# Side chains at the interface of a minibinder and a heme-degrading domain protein

The surface that our binder covered was mostly helical: a stretch of nonpolar side chains, bordered by charged residues, with neighboring loops and a strand completing the site. It belonged to a heme-degrading domain-containing protein from Actinomycetes, and the binder, a 63-residue minibinder, met it with two helices.

Target sequence: MTDDVVPGPETTPSAPETVPFSSPALLAELLGQQARLVLPRFDYTEAARLGGIVAALAEGRGLPVVVRVEAETPEGPHLVFQRAFPGSSPTNDWWIGRKFAVVRHYGDASFTVGTRFRVQGTTFEESSGLDTETYAAHGGAFPLRLDGEVVGIVGVSGLPQQEDHALVVEGLTAYLG

Starting binder: MSRRTRRALRHLIILFQLLIGYLKNGGTGKEIARTIDAIEANLEDFAKALKDDADNADADDDD

Folding the sequences together gives this model.
């Protein structure tokens, strides 16, 4: 996954510069993922099992990431699983927490939210009205939905945002079998 | 309308706008097919959300 493709200079009027991850095609893909990647069941054991699958992918590839799964409870979010791998740092905890906040606020994957703002010609930072010290609409956090409700969140921090997102989706896909 | 139903409807509106754009401006077959696949999935979600809203309203109201 790359940043954006900037139109080159031409003899005709050029299109406005594009920003990374602002294409309609990407947004359609992300919305399809969210509708399809839903859970048949959820509890603390399943949350830990999902976390373990994502973590095994990260470990097998030597990725410098943090993997986290939270369950949504009436008392608030509950940390069920976390692993930090060599090369990660407390900065990743800060990022993953902010990505999770976005999922909790919108009910959408953090990459989907950021992409939606960019497709509309703005950014999450410019237009959401949310505090960027608390919220980061960057790829890597994904809602766990059971019967339409967000019952948990799975996420990764430590790679470029599209790769964090892709790893989460890969792990969730493997978990769903 | 519940939060779930609003979200699903928002997704459908976006996806139909993308599809219309592709059909008018000559999107690739792959772009069109992917958009249609996403519409199908989100339409199923919206229909379920709308049914659940109707069921909950009936349970909460007996005017």
């Amino acid at each position: 996954m790359t940043d954006d493709v900037v139109p080159g200079p031409e003899t005709t009027p050029s299109a406005p510069e594009t920003v990374p991850f602002s294409s309609p095609a990407l947004l359609a893909e992300l919305l399809g993922q969210q509708a399809r990647l839903v859970l048949p069941r959820f509890d603390y054991t399943e949350a830990a099992r999902l976390g373990g699958i994502v973590a095994a992918l990260a470990e097998g590839r030597g990725l410098p990431v943090v993997v986290r799964v939270e369950a949504e409870t009436p008392e608030g979010p509950h940390l069920v699983f976390q692993r930090a791998f060599p090369g990660s740092s407390p900065t990743n905890d800060w990022w993953i927490g902010r990505k999770f906040a976005v999922v909790r606020h919108y009910g959408d994957a953090s990459f989907t939210v950021g992409t939606r703002f960019r497709v509309q010609g703005t950014t999450f930072e410019e237009s959401s009205g949310l505090d960027t010290e608390t919220y980061a609409a960057h790829g890597g956090a994904f809602p766990l939905r059971l019967d339409g409700e967000v019952v948990g969140i799975v996420g990764v921090s430590g790679l470029p945002q599209q790769e964090d997102h892709a790893l989460v989706v890969e792990g969730l896909t493997a978990y769903l079998g | 309308m519940s939060r779930r139903t609003r979200r699903a409807l928002r997704h459908l509106i976006i996806l139909f706008q993308l599809l219309i754009g592709y059909l008018k401006n000559g999107g690739t077959g792959k772009e069109i097919a992917r958009t249609i696949d996403a519409i199908e999935a989100n339409l199923e979600d919206f229909a379920k959300a709308l049914k659940d809203d109707a069921d909950n309203a009936d349970a909460d109201d007996d005017d």

Every structure and every change in binding described here came from a computer model, and none was measured. In each round, a script made one substitution in the running best. Substitutions always refer to the binder.

## Round 1: L18P

We began in the binder's first helix, where L18 rested against target P24 and A28. The L18P variant was predicted to bind less tightly than the starting design. The model could not place it reliably, perhaps because proline, lacking a backbone NH, disturbed the helix.

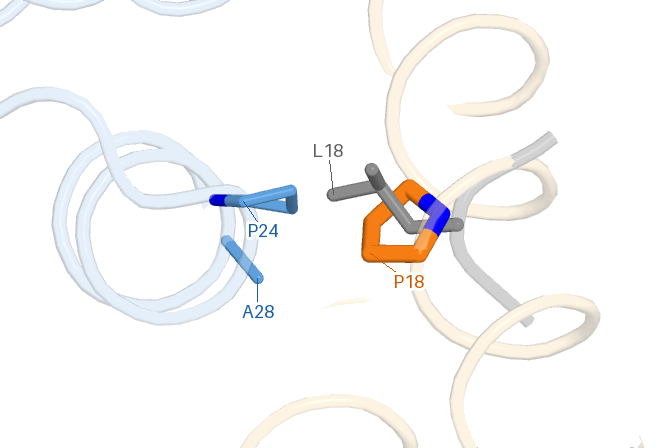
L18P beside target P24 and A28, with the old side chain in gray, the new one in orange and target residues in blue. These views use one predicted model apiece and draw its polar contacts as dashes; the description keeps to bonds found in a majority of the models.

## Round 2: R3I

Binder R3 hydrogen-bonded to the backbone of target R104 and H105. For R3I, the model expected binding to hold. Isoleucine found no lasting partner, suggesting that those bonds contributed little. We kept R3.

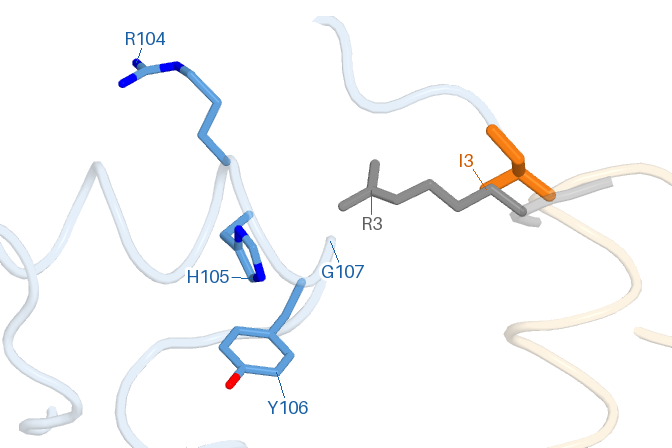
R3I with target R104, H105, Y106 and G107.

## Round 3: T35L

Over in the second helix, binder T35 only grazed target A28. In our computational screen, T35L left binding about unchanged and was set aside. Leucine also just brushed A28, probably too peripheral to matter, while binder R34 lost contact with target E29.

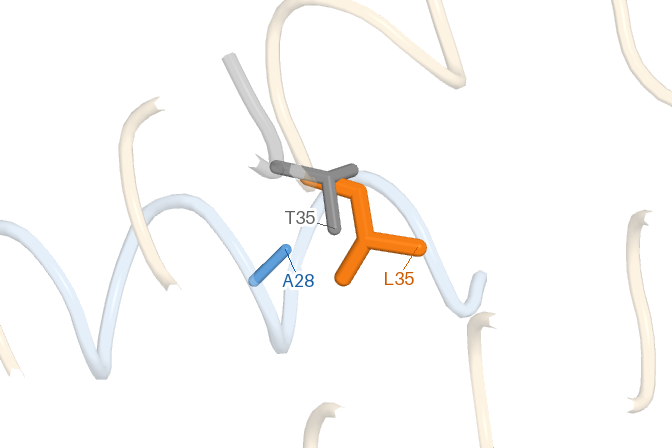
T35L with target A28.

## Round 4: D45V

Further along that helix, binder D45 formed a salt bridge with target R145. With D45V, predicted affinity went sharply up, giving a new running best.

Valine settled against target A35. Elsewhere, binder R4 gained a salt bridge to target E149, and binder R3 lost its bond to target H105. Why might giving up a salt bridge pay? Stripping water from a carboxylate is costly, so a small nonpolar group may have suited this spot better.

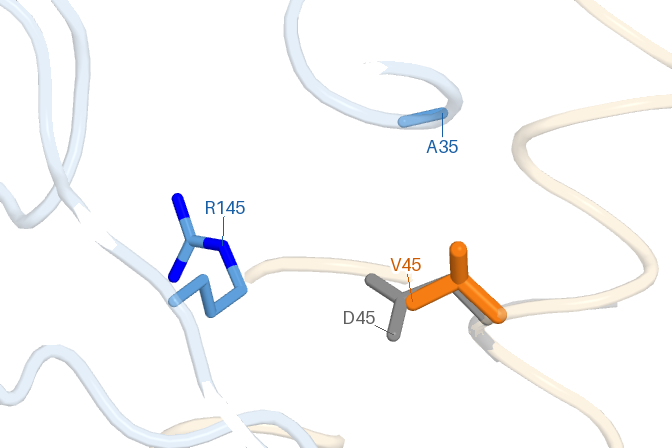
D45V with target A35 and R145.

## Round 5: L18M

Binder L18 now touched target P24, L27 and A28. The L18M variant was predicted to bind far less tightly than the running best. Methionine retained P24 and L27, but binder I14 lost target L27 and L31, and binder Y22 lost its backbone hydrogen bond to target A25. The longer side chain may have unsettled its neighbors.

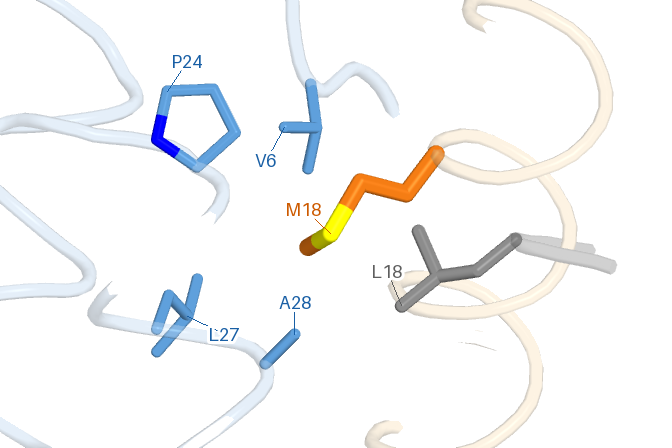
L18M with target V6, P24, L27 and A28.

## Round 6: R34Y

In the second helix, binder R34 leaned on target E29. For R34Y, the model expected binding to stay about level. Tyrosine made no consistent contact, so the E29 interaction again looked dispensable. R34 stayed.

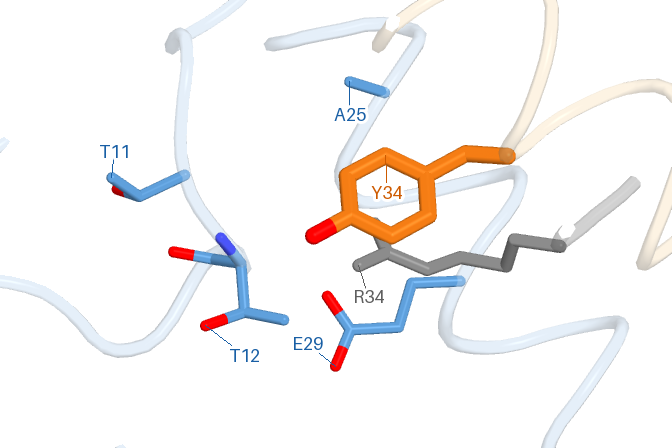
R34Y with target T11, T12, A25 and E29.

## Round 7: R4H

Near the start of the first helix, binder R4 lay against target G148 and paired with target E149. In our screen, R4H was predicted to strengthen binding greatly, and it joined D45V in the running best.

Histidine gave up the salt bridge, stayed against G148 and hydrogen-bonded to its backbone. Glycine leaves the main chain accessible, which plausibly suited a compact polar ring.

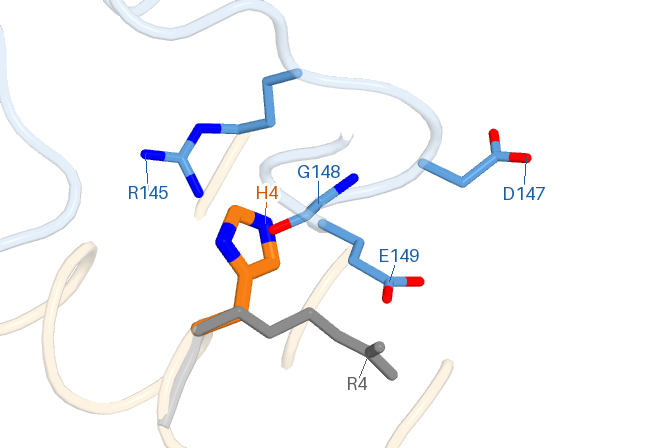
R4H with target R145, D147, G148 and E149.

## Round 8: H4F

Next, phenylalanine replaced that histidine, the partner of target G148. With H4F, predicted affinity went steeply down. The new ring touched target R145 and G148, and binder R7 gained a salt bridge to target D108, but the G148 hydrogen bond was gone. That bond probably set histidine apart from both arginine and phenylalanine.

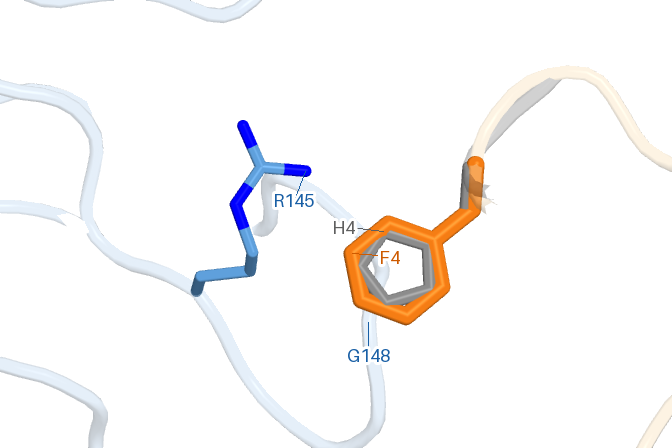
H4F with target R145 and G148.

## Round 9: I14W

Midway along the first helix, binder I14 nestled against target L27, L31 and R116. The I14W variant was expected to bind less tightly than the running best. Tryptophan kept L31 and R116 but lost L27, suggesting that its broad ring fitted this patch less well.

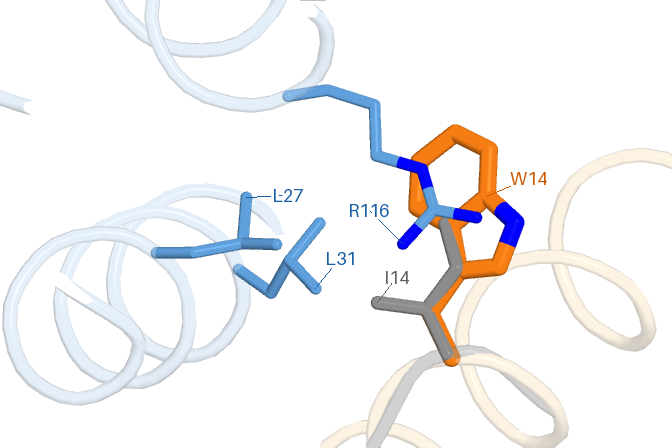
I14W with target L27, L31 and R116.

## Round 10: N42W

From the second helix, binder N42 hydrogen-bonded to the backbone of target L31. For N42W, the model expected binding to hold, and we retained asparagine.

Tryptophan, which also carries an NH donor, preserved the bond and lay across target L31, Q34 and A35, while binder I14 lost L31. The added and lost packing may have balanced out.

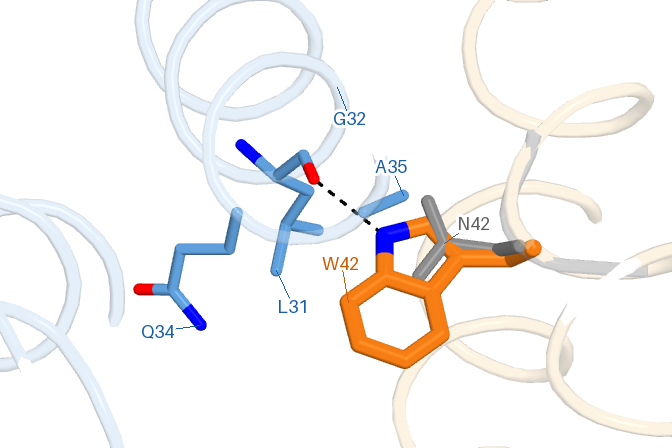
N42W with target L31, G32, Q34 and A35.

## Round 11: L18W

Here tryptophan replaced binder L18, which sat on target P24, L27 and A28. In our screen, L18W was predicted to weaken binding severely.

The ring kept P24 but left L27 and A28 for target V6 through P9 and V119. Binder A38 gained target A28, while binder I14 lost target L31 and binder Y22 lost its bond to target A25. Tryptophan seemed too large for leucine's place.

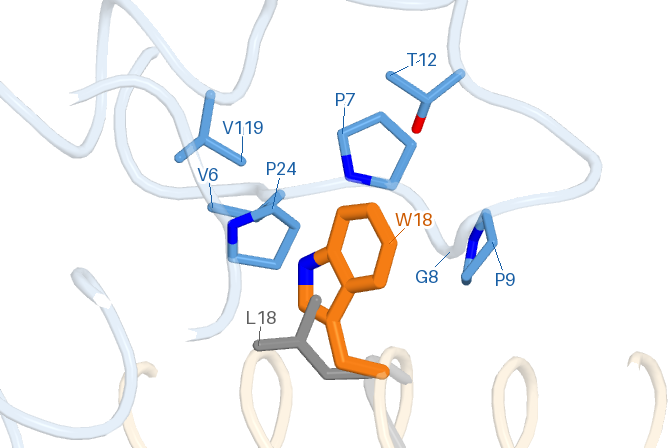
L18W with target V6 through P9, P24 and V119, the old binder laid onto the new pose.

## Round 12: N42L

Leucine then replaced binder N42, which bonded to the backbone of target L31. With N42L, computed affinity dropped a long way. No dependable pose emerged, so contacts could not explain the result, although leucine's side chain cannot form a hydrogen bond.

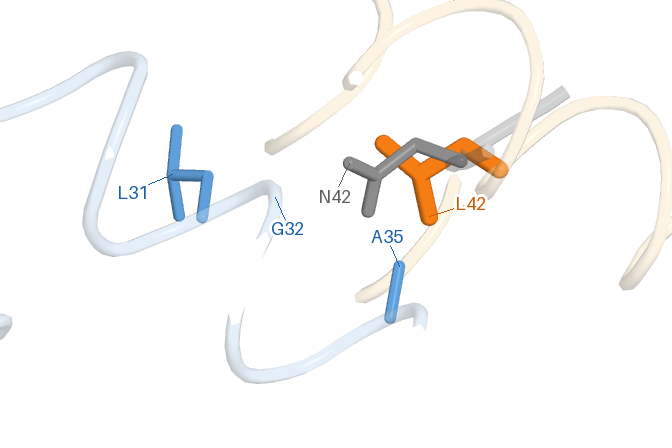
N42L with target L31, G32 and A35.

## Round 13: H11E

In the first helix, binder H11 touched target L31 and hydrogen-bonded to target D108. The H11E variant was predicted to bind much less tightly than the running best. Glutamate kept L31 and bonded to target Q34 instead, but put a negative charge near D108. Repulsion and the lost bond were the likely costs.

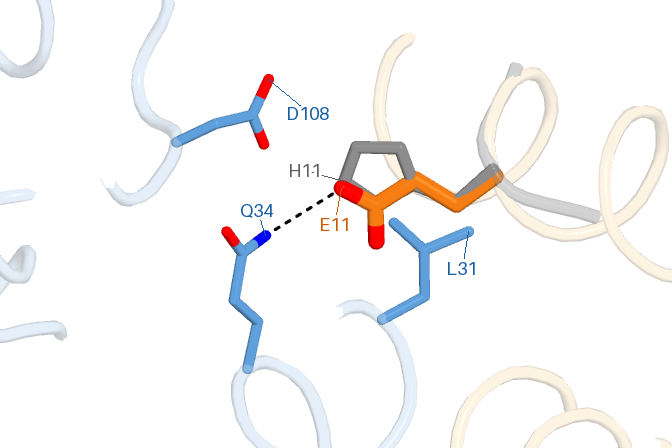
H11E with target L31, Q34 and D108.

## Round 14: L18I

Binder L18, still against target P24, L27 and A28, was exchanged for its isomer. For L18I, the model expected binding to rise, and the substitution entered the running best.

Isoleucine touched P24 and L27 but no longer A28, so the contacts alone did not explain the gain. Branching nearer the backbone may have given a better fit.

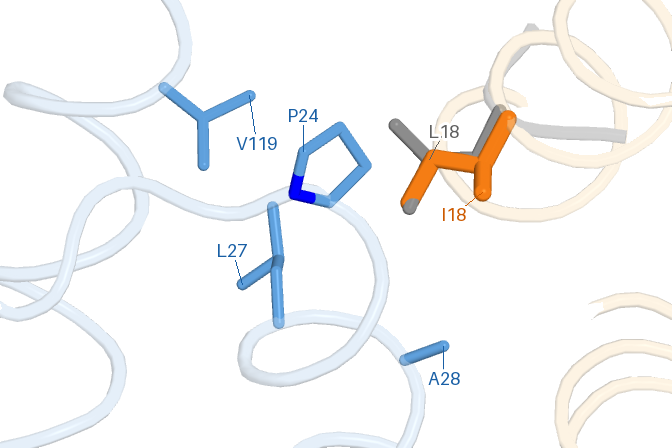
L18I with target P24, L27, A28 and V119.

## Round 15: A38I

In the second helix, binder A38 scarcely reached target A28 and G32. In our screen, A38I was predicted to make little difference, so alanine stayed. Isoleucine contacted target A28, E29 and G32, and binder I18 gained A28. Apparently there was room here, but little reward for filling it.

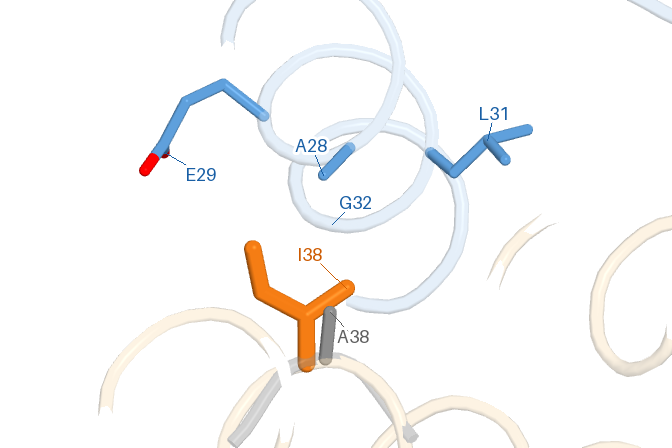
A38I with target A28, E29, L31 and G32, the old binder superimposed on the new pose.

## Round 16: N42L

With I18 now in the binder, leucine again replaced N42, the partner of the target's L31 backbone. Predicted affinity went far down. This time leucine could be placed: it touched target A35 and made no hydrogen bond, while binder V45 lost A35. It probably both removed a useful bond and displaced its neighbor.

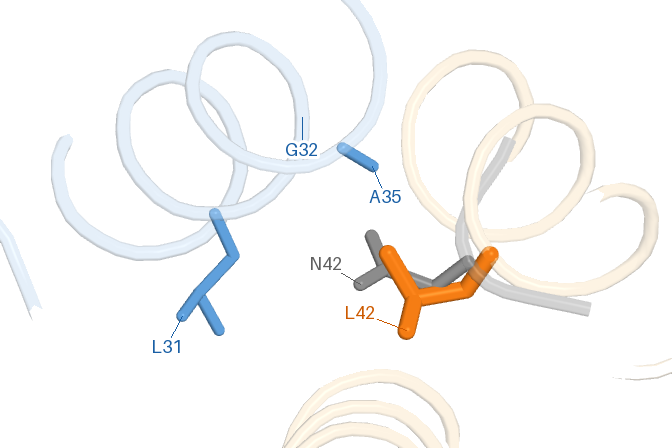
N42L with target L31, G32 and A35.

## Round 17: I18M

Binder I18 rested on target P24 and L27. The I18M variant was modelled as binding far less tightly than the running best. Methionine kept both partners, yet binder I14 lost target L27 and L31. As in round 5, the cost seemed to arise one helical turn away.

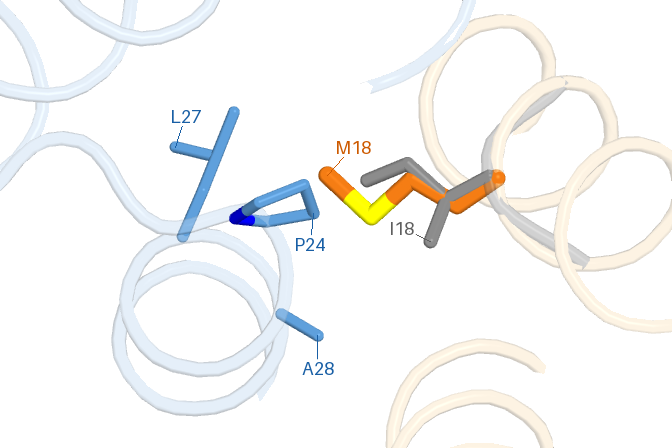
I18M with target P24, L27 and A28, the old binder overlaid on the new pose.

## Round 18: I18Y

Tyrosine then took the place of binder I18 against target P24 and L27. For I18Y, the model expected binding to fall steeply. The ring kept both contacts and reached target V119, but the binder shifted and its I14 lost target L27 and L31. The extra bulk probably pushed the helix out of position.

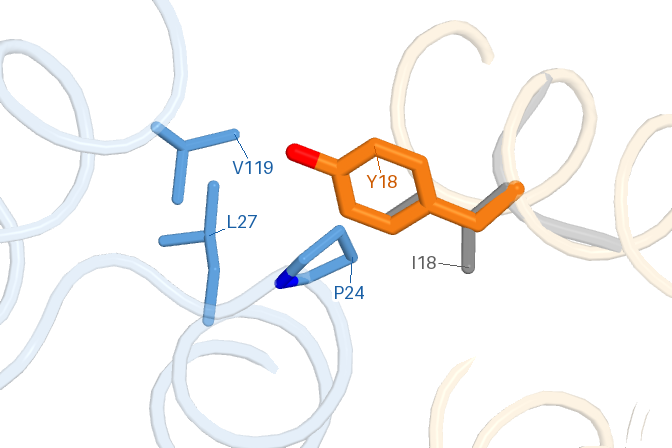
I18Y with target P24, L27 and V119, the old binder laid onto the new pose.

## R4H/L18I/D45V

The best design overall carried R4H/L18I/D45V. It was predicted to bind far more tightly than the start, with a confidently modelled interface.

Final binder: MSRHTRRALRHLIILFQILIGYLKNGGTGKEIARTIDAIEANLEVFAKALKDDADNADADDDD

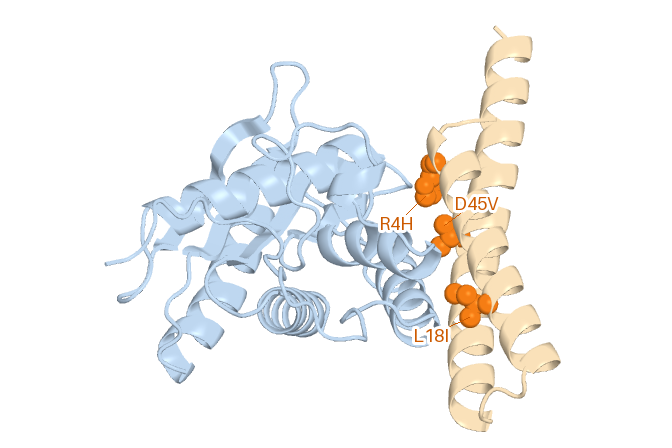
The whole final complex, with the target in pale blue, the binder in pale orange and the R4H/L18I/D45V side chains as orange spheres.

So what did this target want? The predictions favored a nonpolar core of binder I14, L15 and I18 over target P24, L27, A28 and L31, although L15 was never varied. Position 18 did best with a compact, branched side chain, isoleucine ahead of leucine. At position 45, valine against target A35 was much preferred to aspartate.

Around that core, the predictions favored side chains able to hydrogen-bond: binder H4 to the backbone of target G148, H11 to target D108, and asparagine or tryptophan at 42 to the backbone of target L31. Binder positions 3, 34, 35 and 38 were indifferent to the one substitution tried at each.

They argued against proline, methionine or large aromatic rings at binder position 18, tryptophan at 14, a negative charge facing target D108, and purely nonpolar side chains at 4 and 42.